Scientist: The target is an ABM domain-containing protein from Actinomycetes.

Target sequence: MLSKVFPIKLKDGMQARAEEIVREFAPIGPGAEEGTLSFRVYRDPAKPDYLLFVEHFADQAAYDAHTGSPAYQELIAGQFAGTILEVVEIDHELLVAI

Starting antibody Fv: VH: QVQLQQSDAELVKPGASVKISCKASGYFSVFLFIHWVKQKPEQGLEWIGYIRVKNGFTKYNEKFKGKATLTADKSSSTAYMQLNSLTSEDSAVYFCKMNVFDYWGQGTTLTVSS VL: DIVMTQSQKFMSTSLGNRVSVTCKASQNVGSYLAWFQQKPGQSPKTLIYSASKRFSGVPDRFTGSGSGTDFTLTINNVQSEDLAEYFCQQYNSTPYTFGGGTKLEIK

A model of the two together, with the target as the first chain:
Amino acid sequence: MLSKVFPIKLKDGMQARAEEIVREFAPIGPGAEEGTLSFRVYRDPAKPDYLLFVEHFADQAAYDAHTGSPAYQELIAGQFAGTILEVVEIDHELLVAI
Amino acid sequence: QVQLQQSDAELVKPGASVKISCKASGYFSVFLFIHWVKQKPEQGLEWIGYIRVKNGFTKYNEKFKGKATLTADKSSSTAYMQLNSLTSEDSAVYFCKMNVFDYWGQGTTLTVSS
Amino acid sequence: DIVMTQSQKFMSTSLGNRVSVTCKASQNVGSYLAWFQQKPGQSPKTLIYSASKRFSGVPDRFTGSGSGTDFTLTINNVQSEDLAEYFCQQYNSTPYTFGGGTKLEIK
């Protein structure tokens, strides 16, 4: 299992647009992908310019299928990236789940 | 602003190889997919493949496997396309394109002359 | 490979008219279709993505419609700067194939 966590800082005034794109993307990208085990996006009520993506994939091939998909390239790479001020990609290992 | 800058036009002999560059600026490399497209005069456009600059993951049009090799340097946000065993059929304008439908580079004209 | 067919190679119209450019896919591509405009001597420019969504800066007289296999680019109130060639491209599955193009002439 491959885990990806993306803390994302948005450009000023882009929260609503960023959320709109994510809501469009979720069902047609990760929601339609067998190798995407979970896809969750969080906002922080105290941070009006912040989103946190928490994603789990079966393996590297599943992750490459996710990022290479037409939905990802259209919505994430093509549109969502324009709302971002900062992004840090951090690989994570699952410590515990209940 | 997002910009794609391609290397200059090339005049080469049959049998040679050429390496065309495409430098992206104003874009996060984690989201950068560089697509390559061939256009011959009075003909349509042909999709060659793409590379994800962040990790070098590639997809190719099977027609261009063995002809084209896609590489990238993530530190400079630059993608490269090497074309091998050149023939007159490889004479074309080659475009790089950011992602599926974003901005296009200015094009690089390749002339293979015997 | 998915074949994209633009049956009209040439179209001619007058300023202010409506024109429709068609594109047919040999297989279902859902809404993963883009339209590009290419003027002589220039790089293509994106007009439409996701079958019907206008790219940033594209005038609203350009509209895209269709899904599955049948797609249309409609240009309302044709302007002189619309003299160009128009291509569709599917991006549902690799290879991401293009249509053969439709050249629009303005009388």

Colleague: All structures and binding effects here are computed predictions, not experimental measurements.

Scientist: Numbering each chain sequentially, the first step changes heavy phenylalanine 31 to tyrosine, heavy tyrosine 50 to leucine, heavy asparagine 99 to tyrosine and light tyrosine 32 to phenylalanine. What do the originals touch?

Colleague: Heavy Phe31 lies against target Tyr72, Ile76, Ala77, Ala81 and Ile84, while heavy Tyr50 only grazes the target. Heavy Asn99 hydrogen-bonds to target Ala77's backbone, and light Tyr32 covers target Pro70 and Ala71. The variant ranks far worse than its parent, the best design so far. No reliable pose emerges, so blame cannot be assigned.

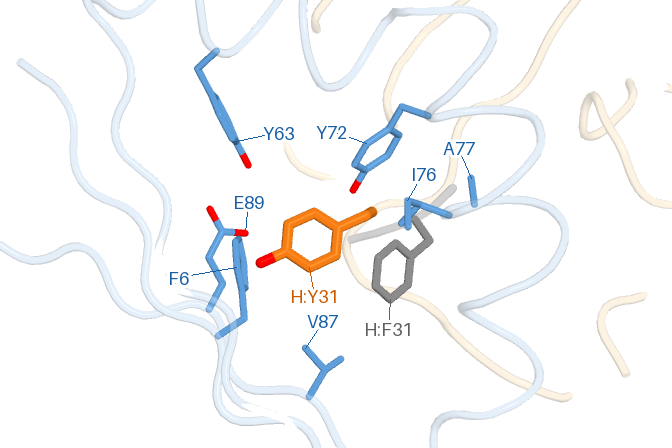
Heavy phenylalanine 31 to tyrosine, overlaid on the parent's pose near target Tyr72 and Ile76, with the old side chain gray, the new orange and target residues blue. In every panel, a dashed line is a polar contact in that particular model; a bond that most other predictions lack is treated as absent in the text.

Scientist: What about heavy phenylalanine 28 to asparagine?

Colleague: The ring rests on target Ile84, Leu85 and Val87. The ranking is about unchanged, so the parent stays. Asparagine only brushes that patch, suggesting these hydrophobic contacts are dispensable.

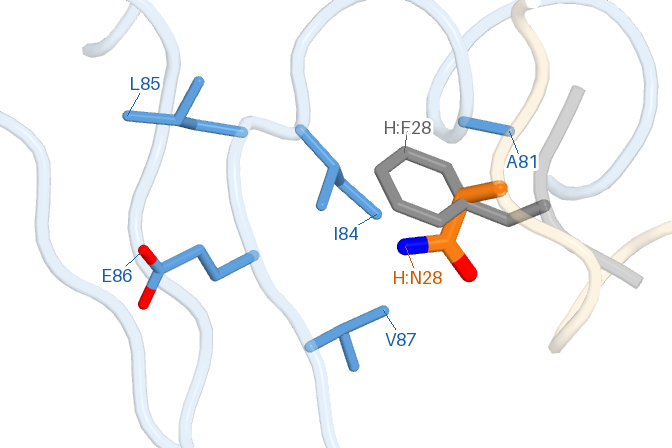
Heavy phenylalanine 28 to asparagine beside target Ile84, Leu85 and Val87.

Scientist: And light leucine 33 to phenylalanine?

Colleague: This CDR-L1 leucine has no persistent target contact. Predicted affinity holds about level, and the parent is kept. Phenylalanine makes no lasting contact either, which probably explains the indifference.

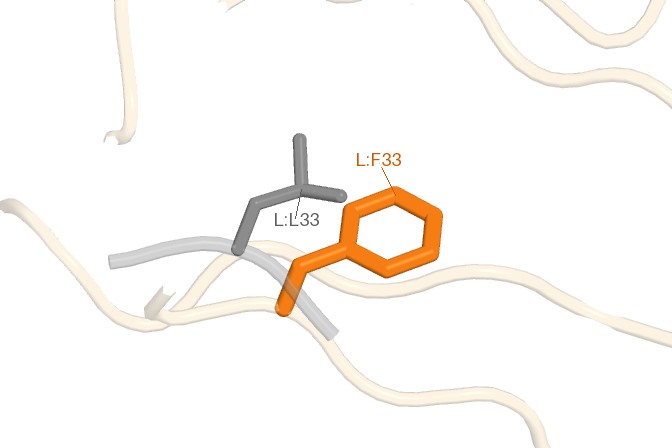
Light leucine 33 to phenylalanine, with no target residue close enough to draw.

Scientist: Suppose heavy phenylalanine 28 to asparagine joins heavy phenylalanine 33 to tyrosine, heavy phenylalanine 57 to tyrosine and light asparagine 92 to tyrosine?

Colleague: Heavy Phe33 contacts target Thr67, Tyr72, Gln73 and Ala77, heavy Phe57 meets target Asp64, and light Asn92 skims target Pro70. This ranks better, and all four substitutions enter the parent. Heavy Tyr33 keeps those contacts except Thr67, heavy Tyr57 stays on Asp64, and light Tyr92 now packs against Pro70. Aromatic rings suit proline's surface, but no single substitution can be credited.

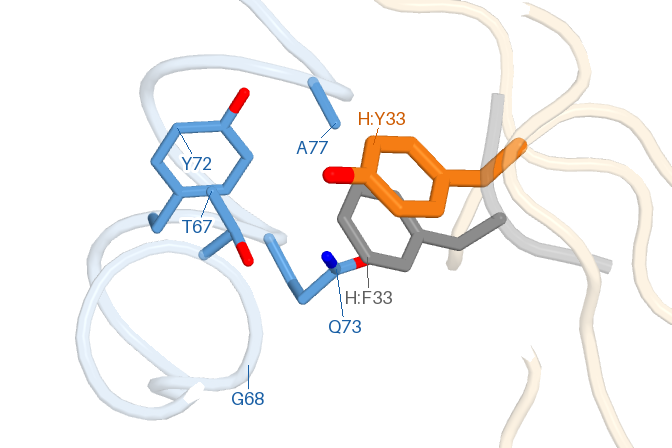
Heavy phenylalanine 33 to tyrosine near target Tyr72, Gln73 and Ala77.

Scientist: Next come heavy tyrosine 27 to arginine, heavy tyrosine 33 to arginine, light serine 50 to asparagine and light tyrosine 91 to methionine.

Colleague: Heavy Tyr27 hydrogen-bonds to target Ala77's backbone, heavy Tyr33 sits against the same stretch, and both light residues hydrogen-bond to target Glu74. By the model, the variant is far less likely to bind, and it is dropped. Its placement is uncertain, though disturbing several anchors at once is a plausible cause.

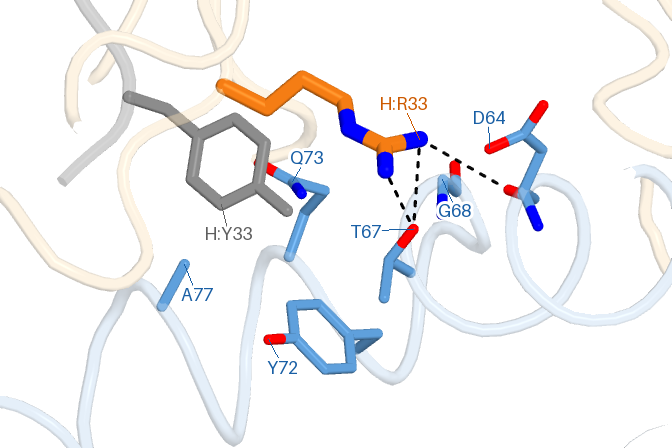
Heavy tyrosine 33 to arginine near target Tyr72, Gln73 and Ala77.

Scientist: How about heavy asparagine 28 to lysine, heavy tyrosine 33 to asparagine, heavy tyrosine 57 to histidine and light tyrosine 92 to phenylalanine?

Colleague: Heavy Asn28 is barely engaged, while the tyrosines cover target Tyr72, Gln73, Ala77, Asp64 and Pro70 between them. The result is far inferior by the score, so the parent stands. All four new residues touch the target faintly at most, and the combined loss of packing is probably responsible.

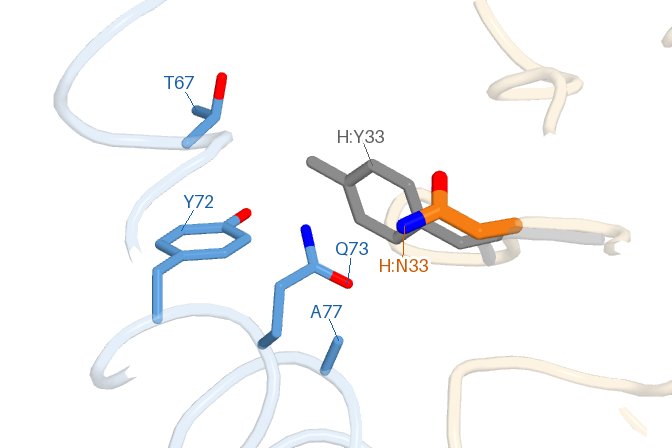
Heavy tyrosine 33 to asparagine beside target Tyr72, Gln73 and Ala77.

Scientist: What happens with light tyrosine 91 to phenylalanine alone?

Colleague: This CDR-L3 tyrosine packs against target Glu74 and hydrogen-bonds to it. Predicted affinity falls, and tyrosine is retained. Phenylalanine contacts target Pro70 instead, and several heavy-chain contacts shift. Since only a hydroxyl is removed, its bond to the glutamate probably helps position the antibody.

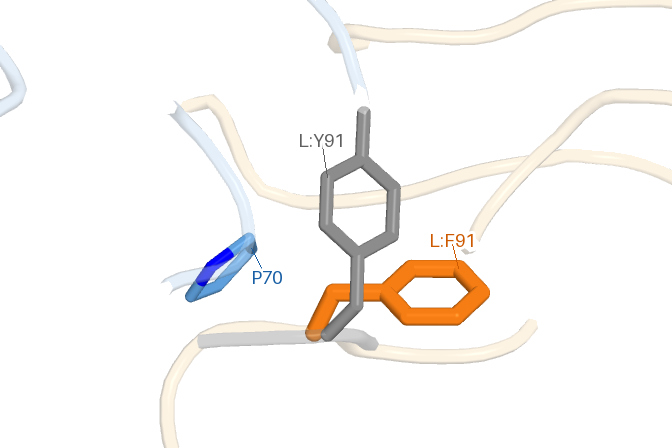
Light tyrosine 91 to phenylalanine near target Pro70, with the parent overlaid on the new pose.

Scientist: And heavy lysine 54 to tyrosine?

Colleague: That CDR-H2 lysine forms a salt bridge with target Glu89. The variant is superior by the score and becomes the parent. Tyrosine shows no stable target contact here, so contacts don't explain the gain, but the salt bridge appears expendable.

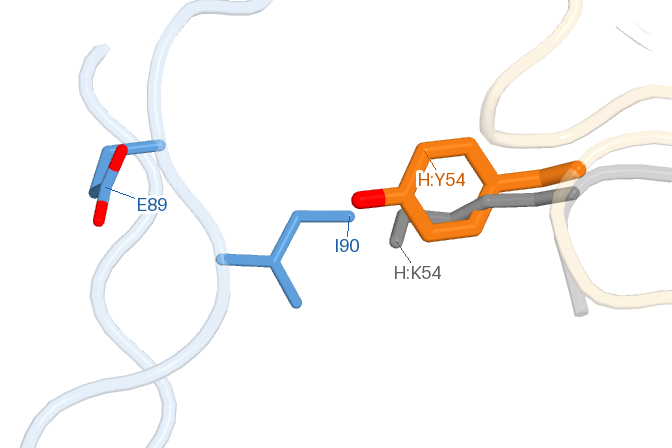
Heavy lysine 54 to tyrosine near target Glu89 and Ile90.

Scientist: What does heavy tyrosine 33 to serine do?

Colleague: The CDR-H1 ring lies against target Tyr72, Gln73 and Ala77. With serine the design ranks far worse and is set aside. The short side chain holds none of them, and contacts with target Tyr63, Pro70 and Gly78 disappear too. The ring's bulk seems to help seat the wider interface.

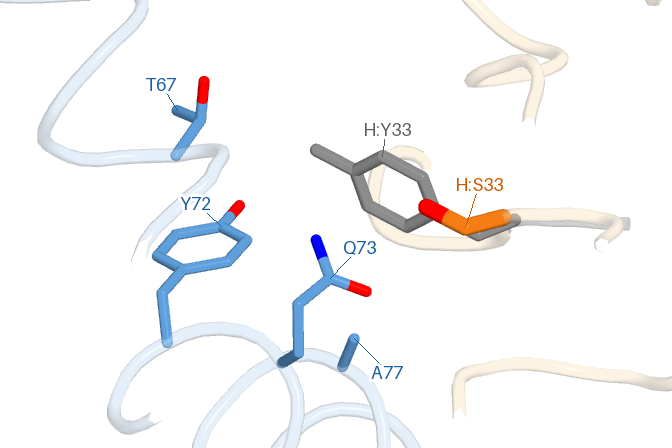
Heavy tyrosine 33 to serine facing target Tyr72, Gln73 and Ala77.

Scientist: Then light tyrosine 96 to threonine?

Colleague: Light Tyr96 only grazes target Gly68 and Gln73. The model makes this variant less likely to bind, so tyrosine stays. Threonine has no lasting contact, while heavy Phe101 leaves target Gly78 and light Tyr92 leaves target Pro70. The ring may support the surrounding loops.

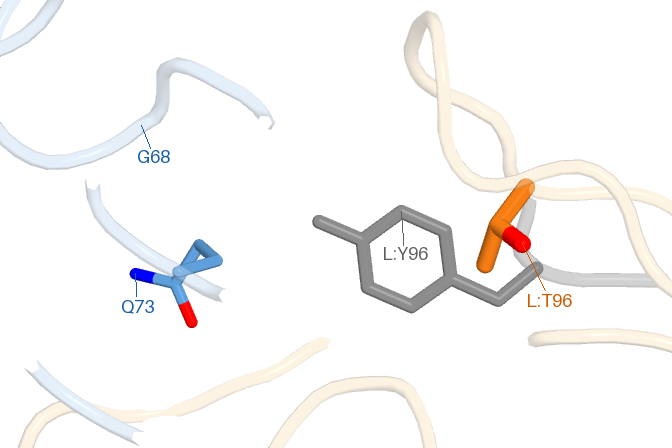
Light tyrosine 96 to threonine near target Gly68 and Gln73.

Scientist: What about heavy aspartate 102 to asparagine?

Colleague: This CDR-H3 aspartate hardly reaches target Ala77 and Gly78. Predicted affinity rises, and asparagine is carried forward. It packs against Gly78 and hydrogen-bonds to its backbone, while heavy Tyr33 gains a hydrogen bond to target Tyr72. An amide can donate to a backbone carbonyl, which a charged carboxylate cannot, and that likely helps.

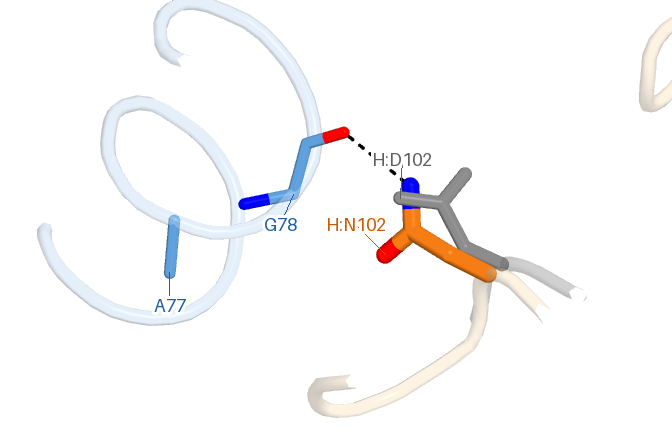
Heavy aspartate 102 to asparagine beside target Ala77 and Gly78.

Scientist: And heavy asparagine 102 to glutamine?

Colleague: Starting from that bond to target Gly78, the design now ranks far worse, so asparagine remains. Glutamine keeps both the bond and the packing, but heavy Asn28 loses target Val87, heavy Tyr33 loses its bond to target Tyr72, and light Tyr92 loses target Pro70. Accommodating the extra methylene may displace the antibody.

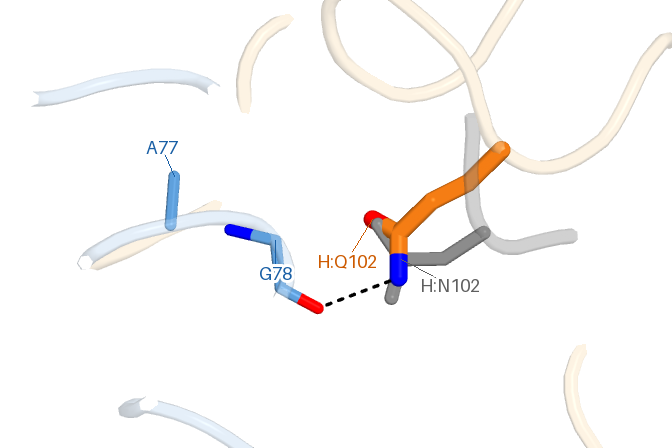
Heavy asparagine 102 to glutamine beside target Ala77 and Gly78.

Scientist: Next door, heavy phenylalanine 101 to asparagine?

Colleague: The ring spans target Glu74 and Gly78. Predicted affinity falls sharply, and the parent is unchanged. Asparagine hydrogen-bonds to Glu74 but gives up the packing, and CDR-H1 loses contacts with target Ala81 and Val87. One polar bond apparently cannot replace a broad aromatic face.

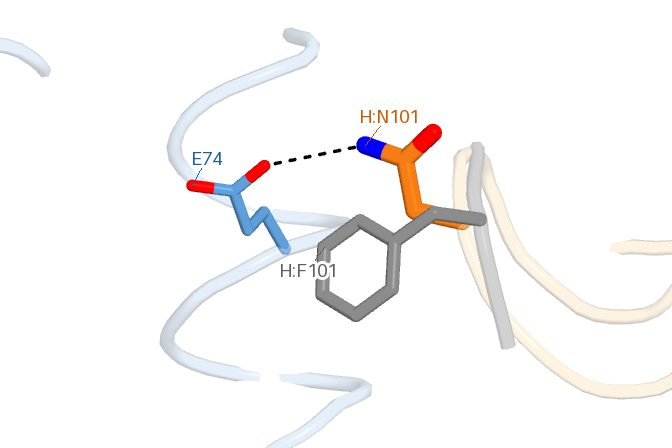
Heavy phenylalanine 101 to asparagine near target Glu74, with the parent overlaid on the new pose.

Scientist: Take heavy tyrosine 33 to phenylalanine, heavy tyrosine 54 to glycine, heavy asparagine 102 to leucine and light tyrosine 92 to aspartate together.

Colleague: In this parent, the three heavy residues hydrogen-bond to target Tyr72, Glu89's backbone and Gly78's backbone, respectively, and light Tyr92 covers target Pro70. The combination is inferior by the score and is not kept. Heavy Phe33 and Leu102 still pack, but all three bonds vanish and light Asp92 barely reaches the proline. Any of these losses could contribute.

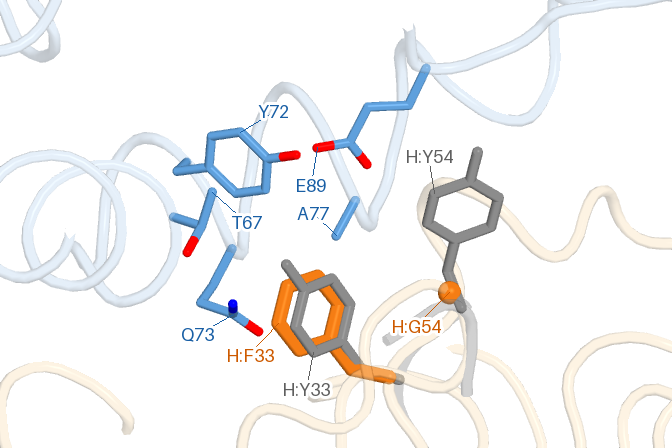
Heavy tyrosine 33 to phenylalanine and heavy tyrosine 54 to glycine near target Tyr72, Gln73 and Glu89.

Scientist: And, all on the heavy chain, valine 30 to tryptophan, tyrosine 33 to aspartate, phenylalanine 101 to isoleucine and asparagine 102 to aspartate?

Colleague: Heavy Val30 nestles against target Phe6, Val87 and Val88, and the others hold the target from Tyr72 to Gly78. By the model, binding becomes far less likely, so the parent stays. Tryptophan still packs, but both aspartates barely touch the target and isoleucine keeps only Glu74. That fits the single substitutions at heavy 33, 101 and 102, though it leaves tryptophan's own effect unknown.

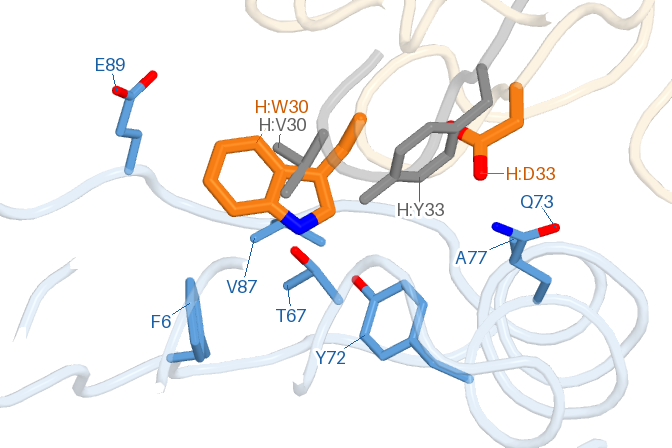
Heavy valine 30 to tryptophan and heavy tyrosine 33 to aspartate near target Phe6, Val87, Tyr72 and Gln73.

Scientist: Which design is best overall?

Colleague: The one carrying heavy Asn28, Tyr33, Tyr54, Tyr57 and Asn102 with light Tyr92. It ranks far better than the start, and its interface is confidently predicted.

Final design: VH: QVQLQQSDAELVKPGASVKISCKASGYNSVFLYIHWVKQKPEQGLEWIGYIRVYNGYTKYNEKFKGKATLTADKSSSTAYMQLNSLTSEDSAVYFCKMNVFNYWGQGTTLTVSS VL: DIVMTQSQKFMSTSLGNRVSVTCKASQNVGSYLAWFQQKPGQSPKTLIYSASKRFSGVPDRFTGSGSGTDFTLTINNVQSEDLAEYFCQQYYSTPYTFGGGTKLEIK

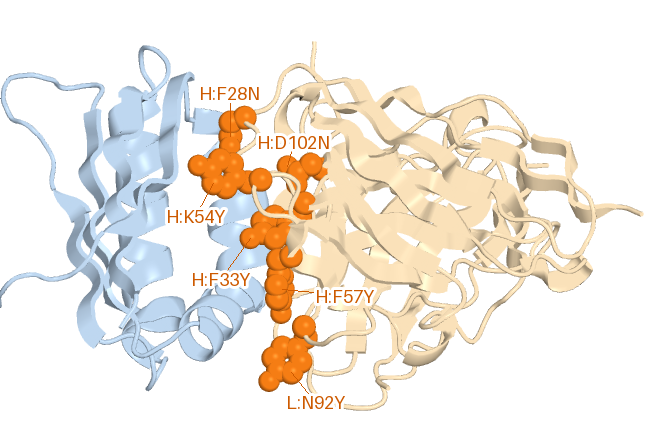
The final complex, with the target pale blue, the antibody pale orange and side chains that differ from the start as orange spheres.

Scientist: So what does this target want from a binder?

Colleague: The predictions favor aromatic cover and well-placed hydrogen bonds along the target's helical stretch from Pro70 to Ala81. That means a ring at heavy 33 against Tyr72, Gln73 and Ala77, phenylalanine at heavy 101 over Glu74 and Gly78, tyrosine at light 91 bonding to Glu74, and asparagine at heavy 102 reaching Gly78's backbone. Tyrosine is also preferred at heavy 54 and light 96, for less clear reasons.

Heavy Val30 and Phe31 cover the hydrophobic patch around target Phe6 and Val87, heavy Tyr27 and Asn99 bond to target Ala77's backbone, and light Tyr92 meets target Pro70, though none is tested alone. The predictions argue against small polar residues at heavy 33 or 101, removing the hydroxyl at light 91, and either a negative charge or a longer amide at heavy 102.